Swapping side chains on a minibinder for a Streptomyces carrier protein

The target is a carrier domain-containing protein from Streptomyces: MPTPPTPGPPPTAEQVSESVRTLLAEVLQRPPTEVDMTQRLTALPGMDSLHLVQTVVTCEKQWSIQLDEEELFDVRTGDDLCALIRRTANAQEGTL

The starting design is a 64-residue minibinder: SEEEREDMKRLIKKIAKVMKRIAERIEEMEAAGDPEDEEELAMLKEWYEILAEEYGILLEKLAQ

Predicted starting complex, target first:
């Protein structure tokens, strides 16, 4: 099989934040400007556990990471999710 | 499509893992019996039920 591509550099805070905001907006079917990244995810209109899991799975695919379920339970806001994504991607450096 | 089936399998696997962690968390909180946890416990049970329903739906779709 062909050689896999070399993974890029770790994602920046801006890359992760924009991607997560866009994804949340898409999952909730709302404009990105209406997604408050500092508000609790469970307080976003229309958010439920399925939407959260869909968001997580898409993030895992996009950055080739695995977000630990125990750490996910500590995530409260979109900003918290972004921090977890970056923390996880940095811990898995060399595999991205 | 093939890509849609793989995405569905990925979601199914994650739902199962999250449901397992939710169930473990519920057991821990019920064993502790802390009345201050009552609202969170109710929320976790609701989260579990939502995921369990979707899990069954996805398995049926994947089997087709």
């Amino acid at each position: 099989m062909p050689t896999p591509p070399t993974p890029g550099p770790p994602p920046t805070a801006e890359q992760v934040s924009e991607s997560v905001r866009t994804l949340l907006a898409e999952v909730l079917q709302r404009p990105p400007t209406e997604v408050d990244m500092t508000q609790r995810l469970t307080a976003l209109p229309g958010m439920d556990s399925l939407h959260l899991v869909q968001t997580v799975v898409t993030c895992e695919k996009q950055w080739s990471i695995q977000l630990d379920e125990e750490e996910l339970f500590d995530v409260r806001t979109g900003d918290d999710l972004c921090a977890l994504i970056r923390r996880t991607a940095n811990a898995q450096e060399g595999t991205l | 499509s093939e890509e849609e089936r793989e995405d569905m399998k990925r979601l199914i696997k994650k739902i199962a893992k999250v449901m397992k962690r939710i169930a473990e968390r519920i057991e821990e909180m019920e064993a502790a019996g802390d009345p201050e946890d009552e609202e969170e416990l109710a929320m976790l049970k609701e989260w579990y039920e939502i995921l369990a329903e979707e899990y069954g739906i996805l398995l049926e779709k994947l089997a087709q």

The site is mostly helical. The target's Leu50, Val53, Val57 and Phe73 offer hydrophobic surface, while Glu60, Glu69, Glu70 and Lys61 supply charge. The binder's first helix runs from target Lys61 past the valines to Phe73, and its second lies against Ser49 and Leu50. Every structure and outcome here is computed, not measured. Each trial alters the best design so far, called the parent sequence.

What happens with Trp47 to Tyr and Leu51 to Val, both in the binder's second helix? The variant is predicted to bind far worse. In the parent sequence, Trp47 rests against target Thr42 and Ser49, and Leu51 against Ser49, Leu50 and Val53. Smaller side chains may leave this patch poorly filled, but the variant has no reliable pose to inspect.

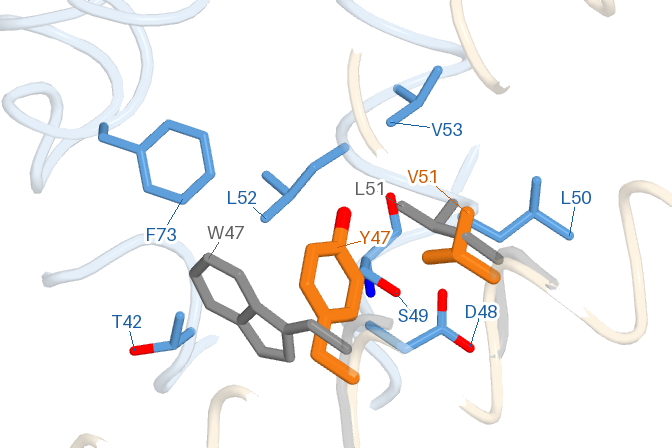
Trp47 to Tyr and Leu51 to Val, overlaid on the parent's pose near target Ser49 and Val53, with old side chains gray, new ones orange and target residues blue. The close-ups each come from a single predicted structure, whose polar contacts are dashed; the text goes by what most predictions agree on, which may be fewer bonds.

How about Ile15 to Gln and Arg21 to Glu, in the first helix? This pair is predicted to be very damaging, and the binder's placement becomes uncertain. Ile15 only grazes target Leu50 and Val53, whereas Arg21 forms a salt bridge with Glu70. Glutamate could be repelled there, and a polar residue at 15 could weaken the binder's own core.

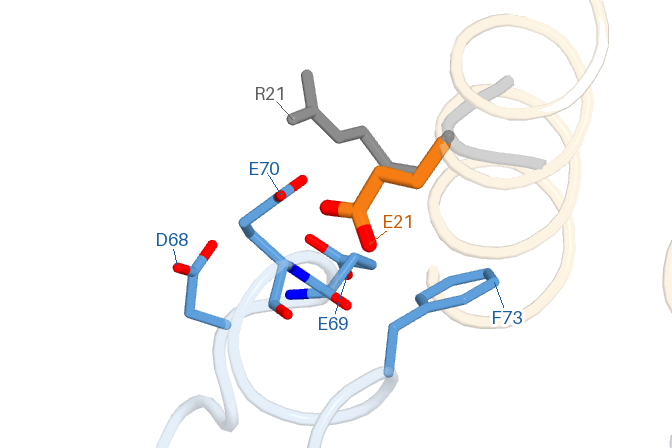
Arg21 to Glu, overlaid on the parent's pose beside target Glu69, Glu70 and Phe73.

What do Arg21 to Val and Trp47 to Ser do? The result is predicted to bind better and becomes the parent sequence. Val21 gives up the salt bridge but stays against target Glu70 and Phe73, whose ring suits a nonpolar neighbor. Ser47 loses tryptophan's packing yet keeps the backbone hydrogen bond to Ser49, and binder Lys14 now also lies against target Glu69. Neither large side chain appears essential, though the gain cannot be assigned to either swap.

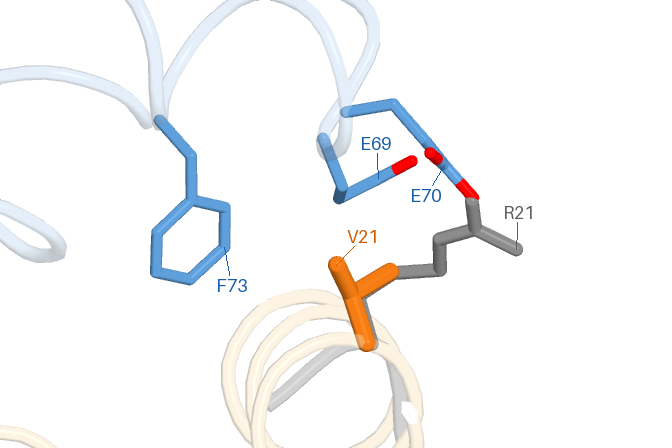
Arg21 to Val, with target Glu69, Glu70 and Phe73.

What follows from Asp7 to Met, Lys17 to Arg, Arg25 to Gln and Glu54 to Tyr? Predicted binding is much worse, with no dependable pose. The old residues meet target Lys61, Glu69, Phe73 and Leu50, respectively. Methionine cannot keep Asp7's salt bridge, but with changes across both helices, that is only one possible cause.

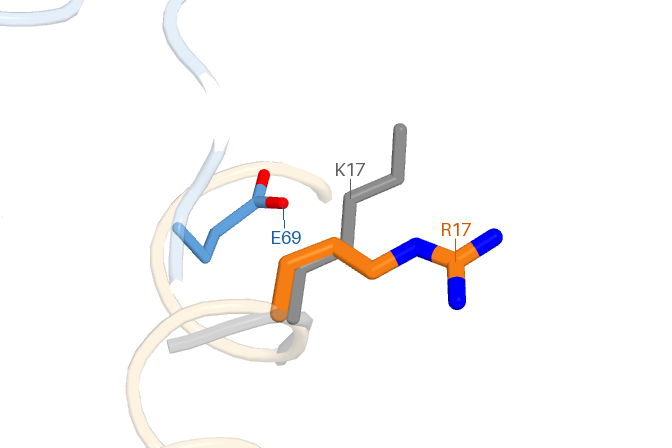
Lys17 to Arg, overlaid on the parent's pose next to target Glu69.

How do Glu24 to Asp and Arg25 to Leu fare, late in the first helix? They are predicted to be tolerated, without gain, so the parent sequence stays. Asp24 no longer sits close to the like charge of target Glu70, while binder Leu11 loses touch with Val53. Leu25 leans on Phe73 as arginine does, suggesting that this contact needs no positive charge.

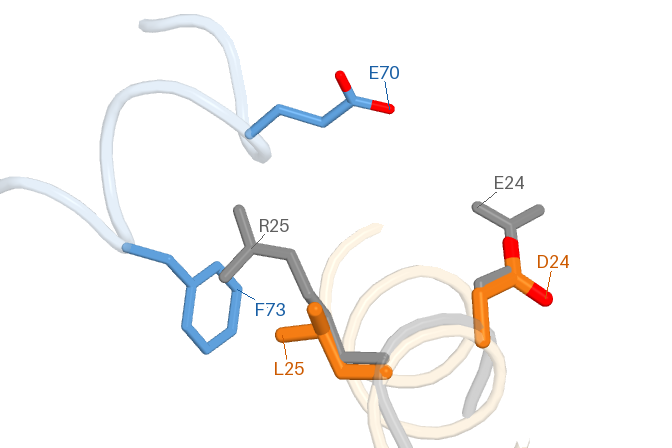
Arg25 to Leu and Glu24 to Asp, near target Glu70 and Phe73.

What about Glu3 to Leu, Arg10 to Tyr, Lys14 to Pro and Leu51 to Gly? The set is predicted to be severely damaging. In the parent sequence, Lys14 of the first helix crosses target Val53 and Val57, forms salt bridges with Glu60 and Glu69, and hydrogen bonds to the backbone of Leu67. Proline cannot supply those polar interactions and, like glycine, tends to destabilize helices. The contacts of Glu3 and Arg10 around target Lys61 are also at risk, though no trustworthy complex emerges.

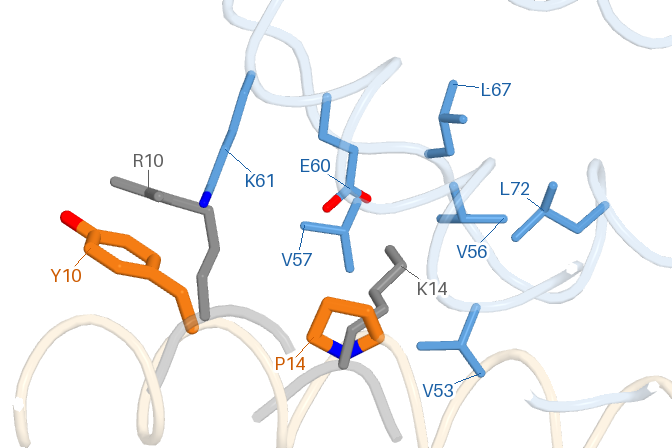
Lys14 to Pro and Arg10 to Tyr, with target Val53, Val57, Glu60 and Lys61.

Do Lys17 to Arg and Glu39 to Asp make a difference? Predicted binding is about the same, and neither is kept. Arg17 lies along target Glu69 just as lysine does, preserving a long, positive side chain beside an acid. Position 39, in the second helix, has no lasting contact with the target in either form.

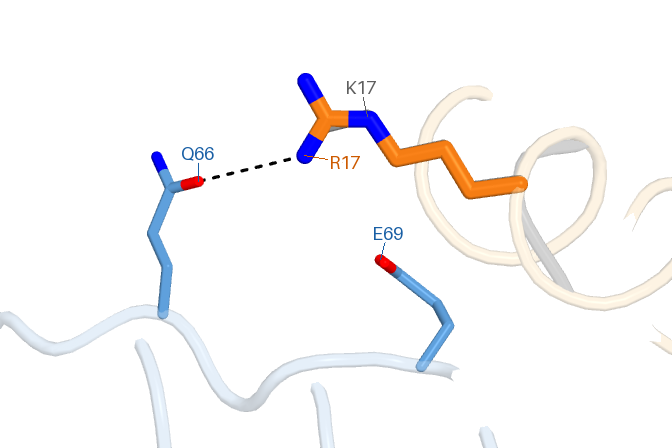
Lys17 to Arg, beside target Gln66 and Glu69.

What comes of Asp7 to Ser, Lys14 to Arg, Leu44 to Ile and Leu51 to Ile? This variant is predicted to bind far worse and cannot be placed with confidence. Serine lacks the charge that pairs Asp7 with target Lys61. The other swaps preserve chemistry but alter shape, which may matter more for Lys14 and Leu51, both against Val53, than for Leu44, which only brushes Phe73.

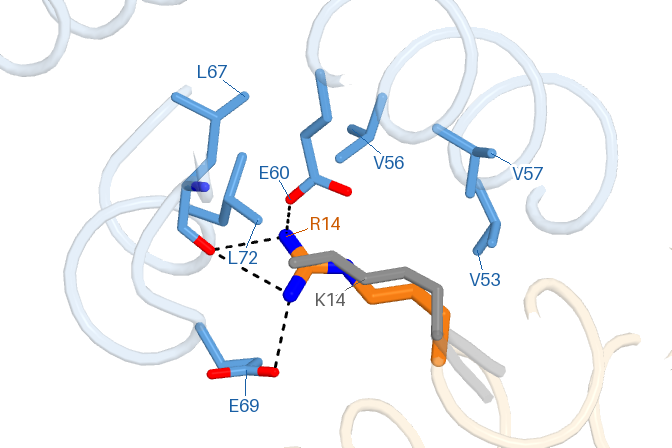
Lys14 to Arg, among target Val53, Val57, Glu60, Leu67 and Glu69.

How does the binder take Arg10 to Phe, Lys14 to Tyr, Val18 to Phe and Met43 to Tyr? These aromatic swaps are predicted to be highly damaging. Met43 has no stable target contact, but the others cover target Val53 and Val57. Rings might crowd that surface, and tyrosine cannot replace lysine's salt bridges. Without a reliable pose, both explanations remain inferences.

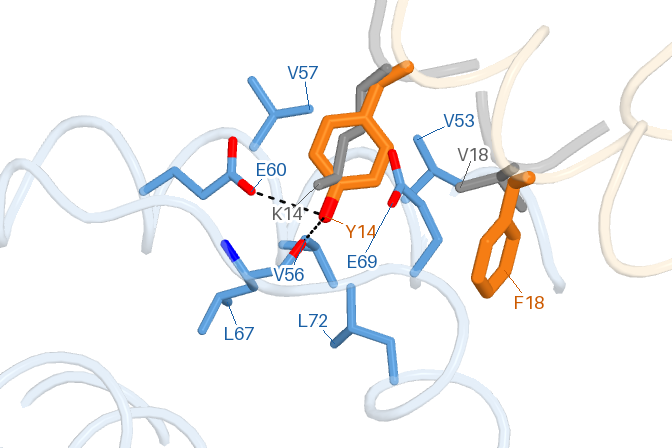
Lys14 to Tyr and Val18 to Phe, facing target Val53, Val57 and Glu60.

And Lys14 to Arg with Arg25 to Gln? The pair is predicted to bind much worse. Arg14 still reaches target Val53, Val57, Glu60 and the Leu67 backbone, and adds Val56, but loses both packing and salt bridge with Glu69. Gln25 lets go of Phe73. Either loss could explain the drop, and binder Glu24 parting from the like-charged Glu70 evidently does not compensate.

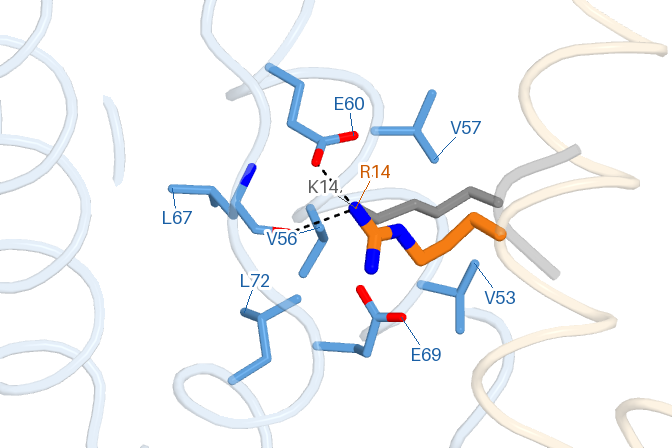
Lys14 to Arg, with target Val56, Glu60, Leu67 and Glu69.

What is the effect of Glu2 to Arg, Glu27 to Ser, Glu53 to Val and Glu54 to Asn? Together they are predicted to be advantageous, and all enter the parent sequence. Asn54, in the second helix, sits against target Leu50 as glutamate does, and the others have no persistent target contact before or after. The contacts do not explain the gain. One possibility is that a less negative binder suits a site rich in glutamate.

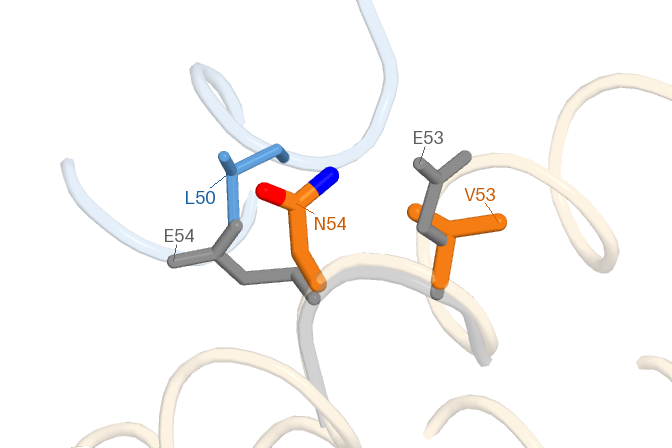
Glu54 to Asn and Glu53 to Val, near target Leu50.

Where do Lys17 to Ser and Asn54 to Met lead? Predicted binding falls steeply, and the pose becomes unreliable. Serine is probably too short to follow Lys17 along target Glu69, and it removes a positive charge there. Methionine looks a reasonable replacement for Asn54 beside the hydrophobic Leu50, but its effect cannot be separated out.

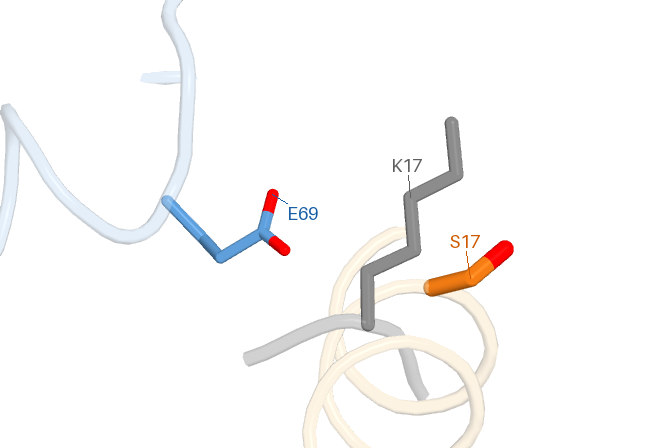
Lys17 to Ser, next to target Glu69.

What about Glu24 to Gln with Asn54 to Glu, which restores that position's starting residue? The pair is predicted to be neutral and is not carried forward. Gln24 removes a like charge near target Glu70 without forming a lasting contact, and Glu54 still meets Leu50. Unless the effects cancel, this suggests that asparagine at 54 is not the main source of the earlier gain.

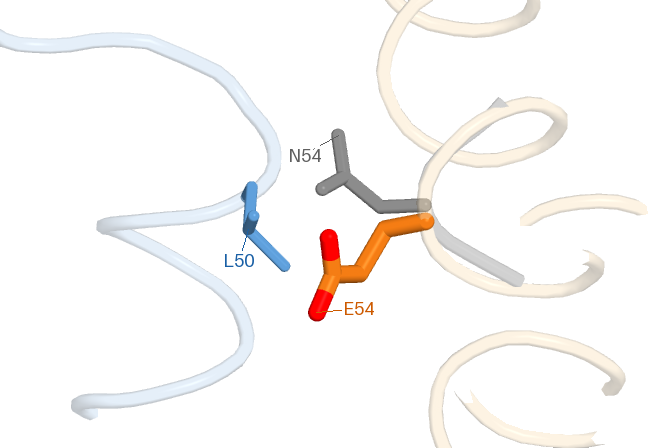
Asn54 to Glu, beside target Leu50.

How do Asp7 to Tyr, Glu24 to Asn, Leu44 to Val and Leu51 to Lys turn out? They are predicted to be very damaging, leaving no credible pose. The parent sequence pairs Asp7 with target Lys61 and now rests Leu44 on Phe73, and both contacts could suffer. Lysine at 51 would also push a charge against Leu50 and Val53, where shedding its surrounding water is likely to be costly.

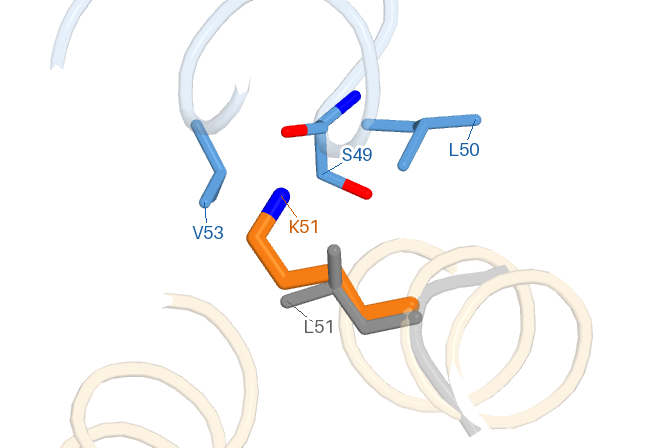
Leu51 to Lys, overlaid on the parent's pose by target Ser49, Leu50 and Val53.

What happens with Arg10 to Trp, Lys14 to Asp, Val18 to Tyr and Ile50 to Leu? The variant is predicted to bind far worse, and its position on the target is unresolved. Aspartate would put a negative charge where Lys14 pairs with target Glu60 and Glu69. The rings at 10 and 18 may fit poorly over Val57 and Val53, and Ile50's contact with Asp48 may also change.

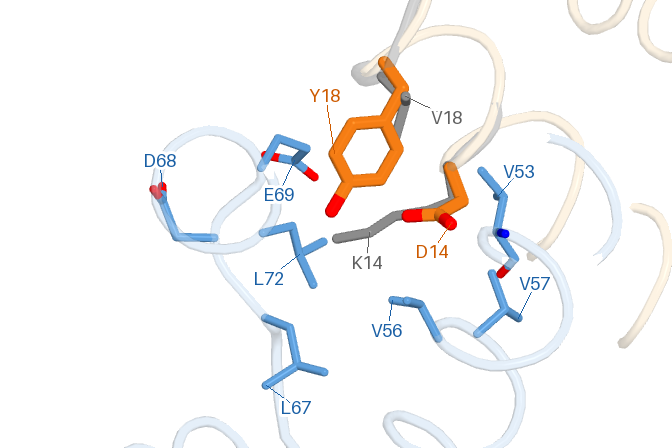
Lys14 to Asp and Val18 to Tyr, overlaid on the parent's pose near target Val53, Val57 and Glu69.

What do Lys17 to Arg and Arg25 to His bring? This design is predicted to bind better and takes over as the parent sequence. Arg17 keeps the contact with target Glu69. His25 stays against Phe73 and adds a hydrogen bond to Glu70, a combination suited to its flat, polar ring. Since Arg17 made little difference alongside Asp39, histidine is the likelier contributor, though it is not tested alone.

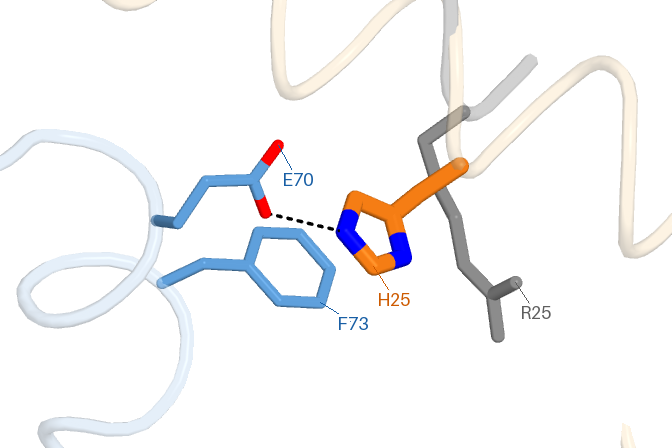
Arg25 to His, with target Glu70 and Phe73.

Do Glu3 to Gln and Leu44 to Thr shift the balance? They are predicted to be tolerated, and the parent sequence stands. Near the start of the first helix, Gln3 trades a salt bridge with target Lys61 for a glancing touch, while Thr44 maintains leucine's contact with Phe73. That outlying bridge seems dispensable, perhaps because water competes for exposed charges.

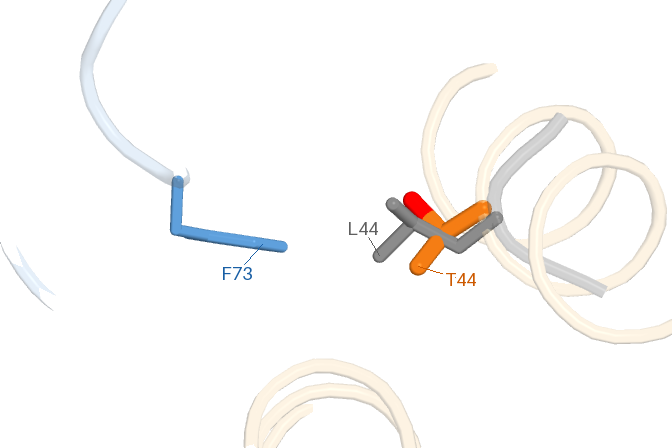
Leu44 to Thr, beside target Phe73.

What of Asp7 to Lys, Lys14 to Val, Glu24 to Phe and Leu51 to Met? Much worse binding is predicted, with no dependable model of the complex. Lys7 would face target Lys61 with a like charge in place of a salt bridge, and Val14 cannot pair with Glu60 or Glu69. The swaps at 24, near Glu70, and 51, against Ser49 and Val53, may contribute too.

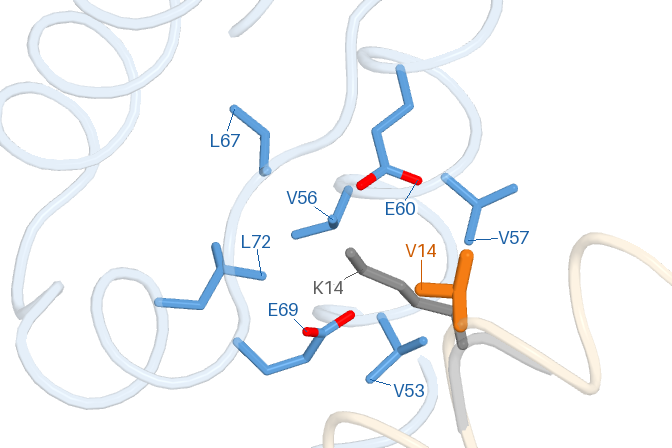
Lys14 to Val, overlaid on the parent's pose among target Val53, Glu60, Leu67 and Glu69.

How do Ile15 to Met and Glu24 to Met compare with the parent sequence? Predicted binding is essentially unchanged, and neither is adopted. Met15 settles against target Leu50, which isoleucine only skims, and Met24 replaces the like charge near Glu70 with a faint contact. An interface that looks tidier is not necessarily predicted to bind better.

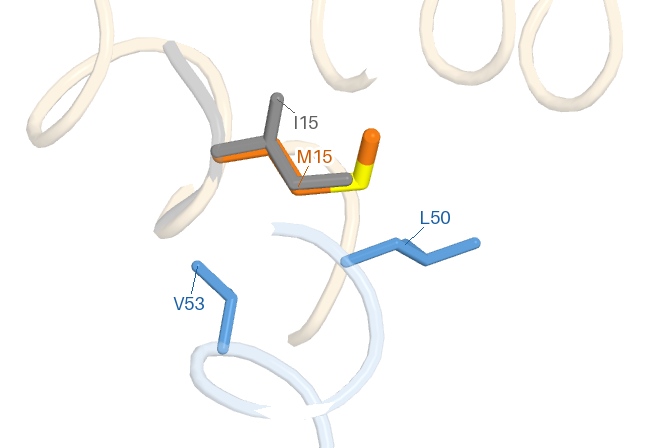
Ile15 to Met, near target Leu50 and Val53.

The best design overall is the one that introduces Arg17 and His25: SREEREDMKRLIKKIARVMKVIAEHISEMEAAGDPEDEEELAMLKESYEILAVNYGILLEKLAQ

It also carries Val21 and Ser47, along with Arg2, Ser27, Val53 and Asn54. It is predicted to bind far better than the starting design, and its interface is modelled with confidence.

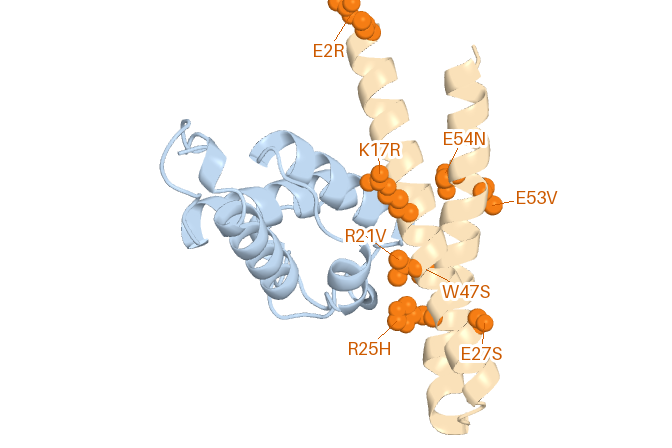
The whole final complex, with the target pale blue, the binder pale orange and side chains that differ from the start as orange spheres.

For this target, the predictions favor lysine at binder position 14, laying its carbon chain over target Val53 and Val57 and its charged tip among Glu60, Glu69 and the Leu67 backbone. They favor modest aliphatic side chains around target Val53, as in binder Leu11, Val18 and Leu51. Every variant that changes Lys14 or Leu51 is predicted to bind far worse, though each carries other swaps too.

Around that center, the favored binder has aspartate at 7 for target Lys61, lysine or arginine at 17 for Glu69, and valine at 21 beside Phe73. Position 25 appears to need a side chain that reaches Phe73, with histidine also bonding to Glu70. Serine suffices at 47, where the hydrogen bond involves backbone, and positions 3, 24, 44 and 54 allow some variety. The predictions argue against acids at 14 or 21, aromatic bulk at 10 and 18, charge at 51, and helix breakers within the interface, all cautions drawn from swaps made in combination.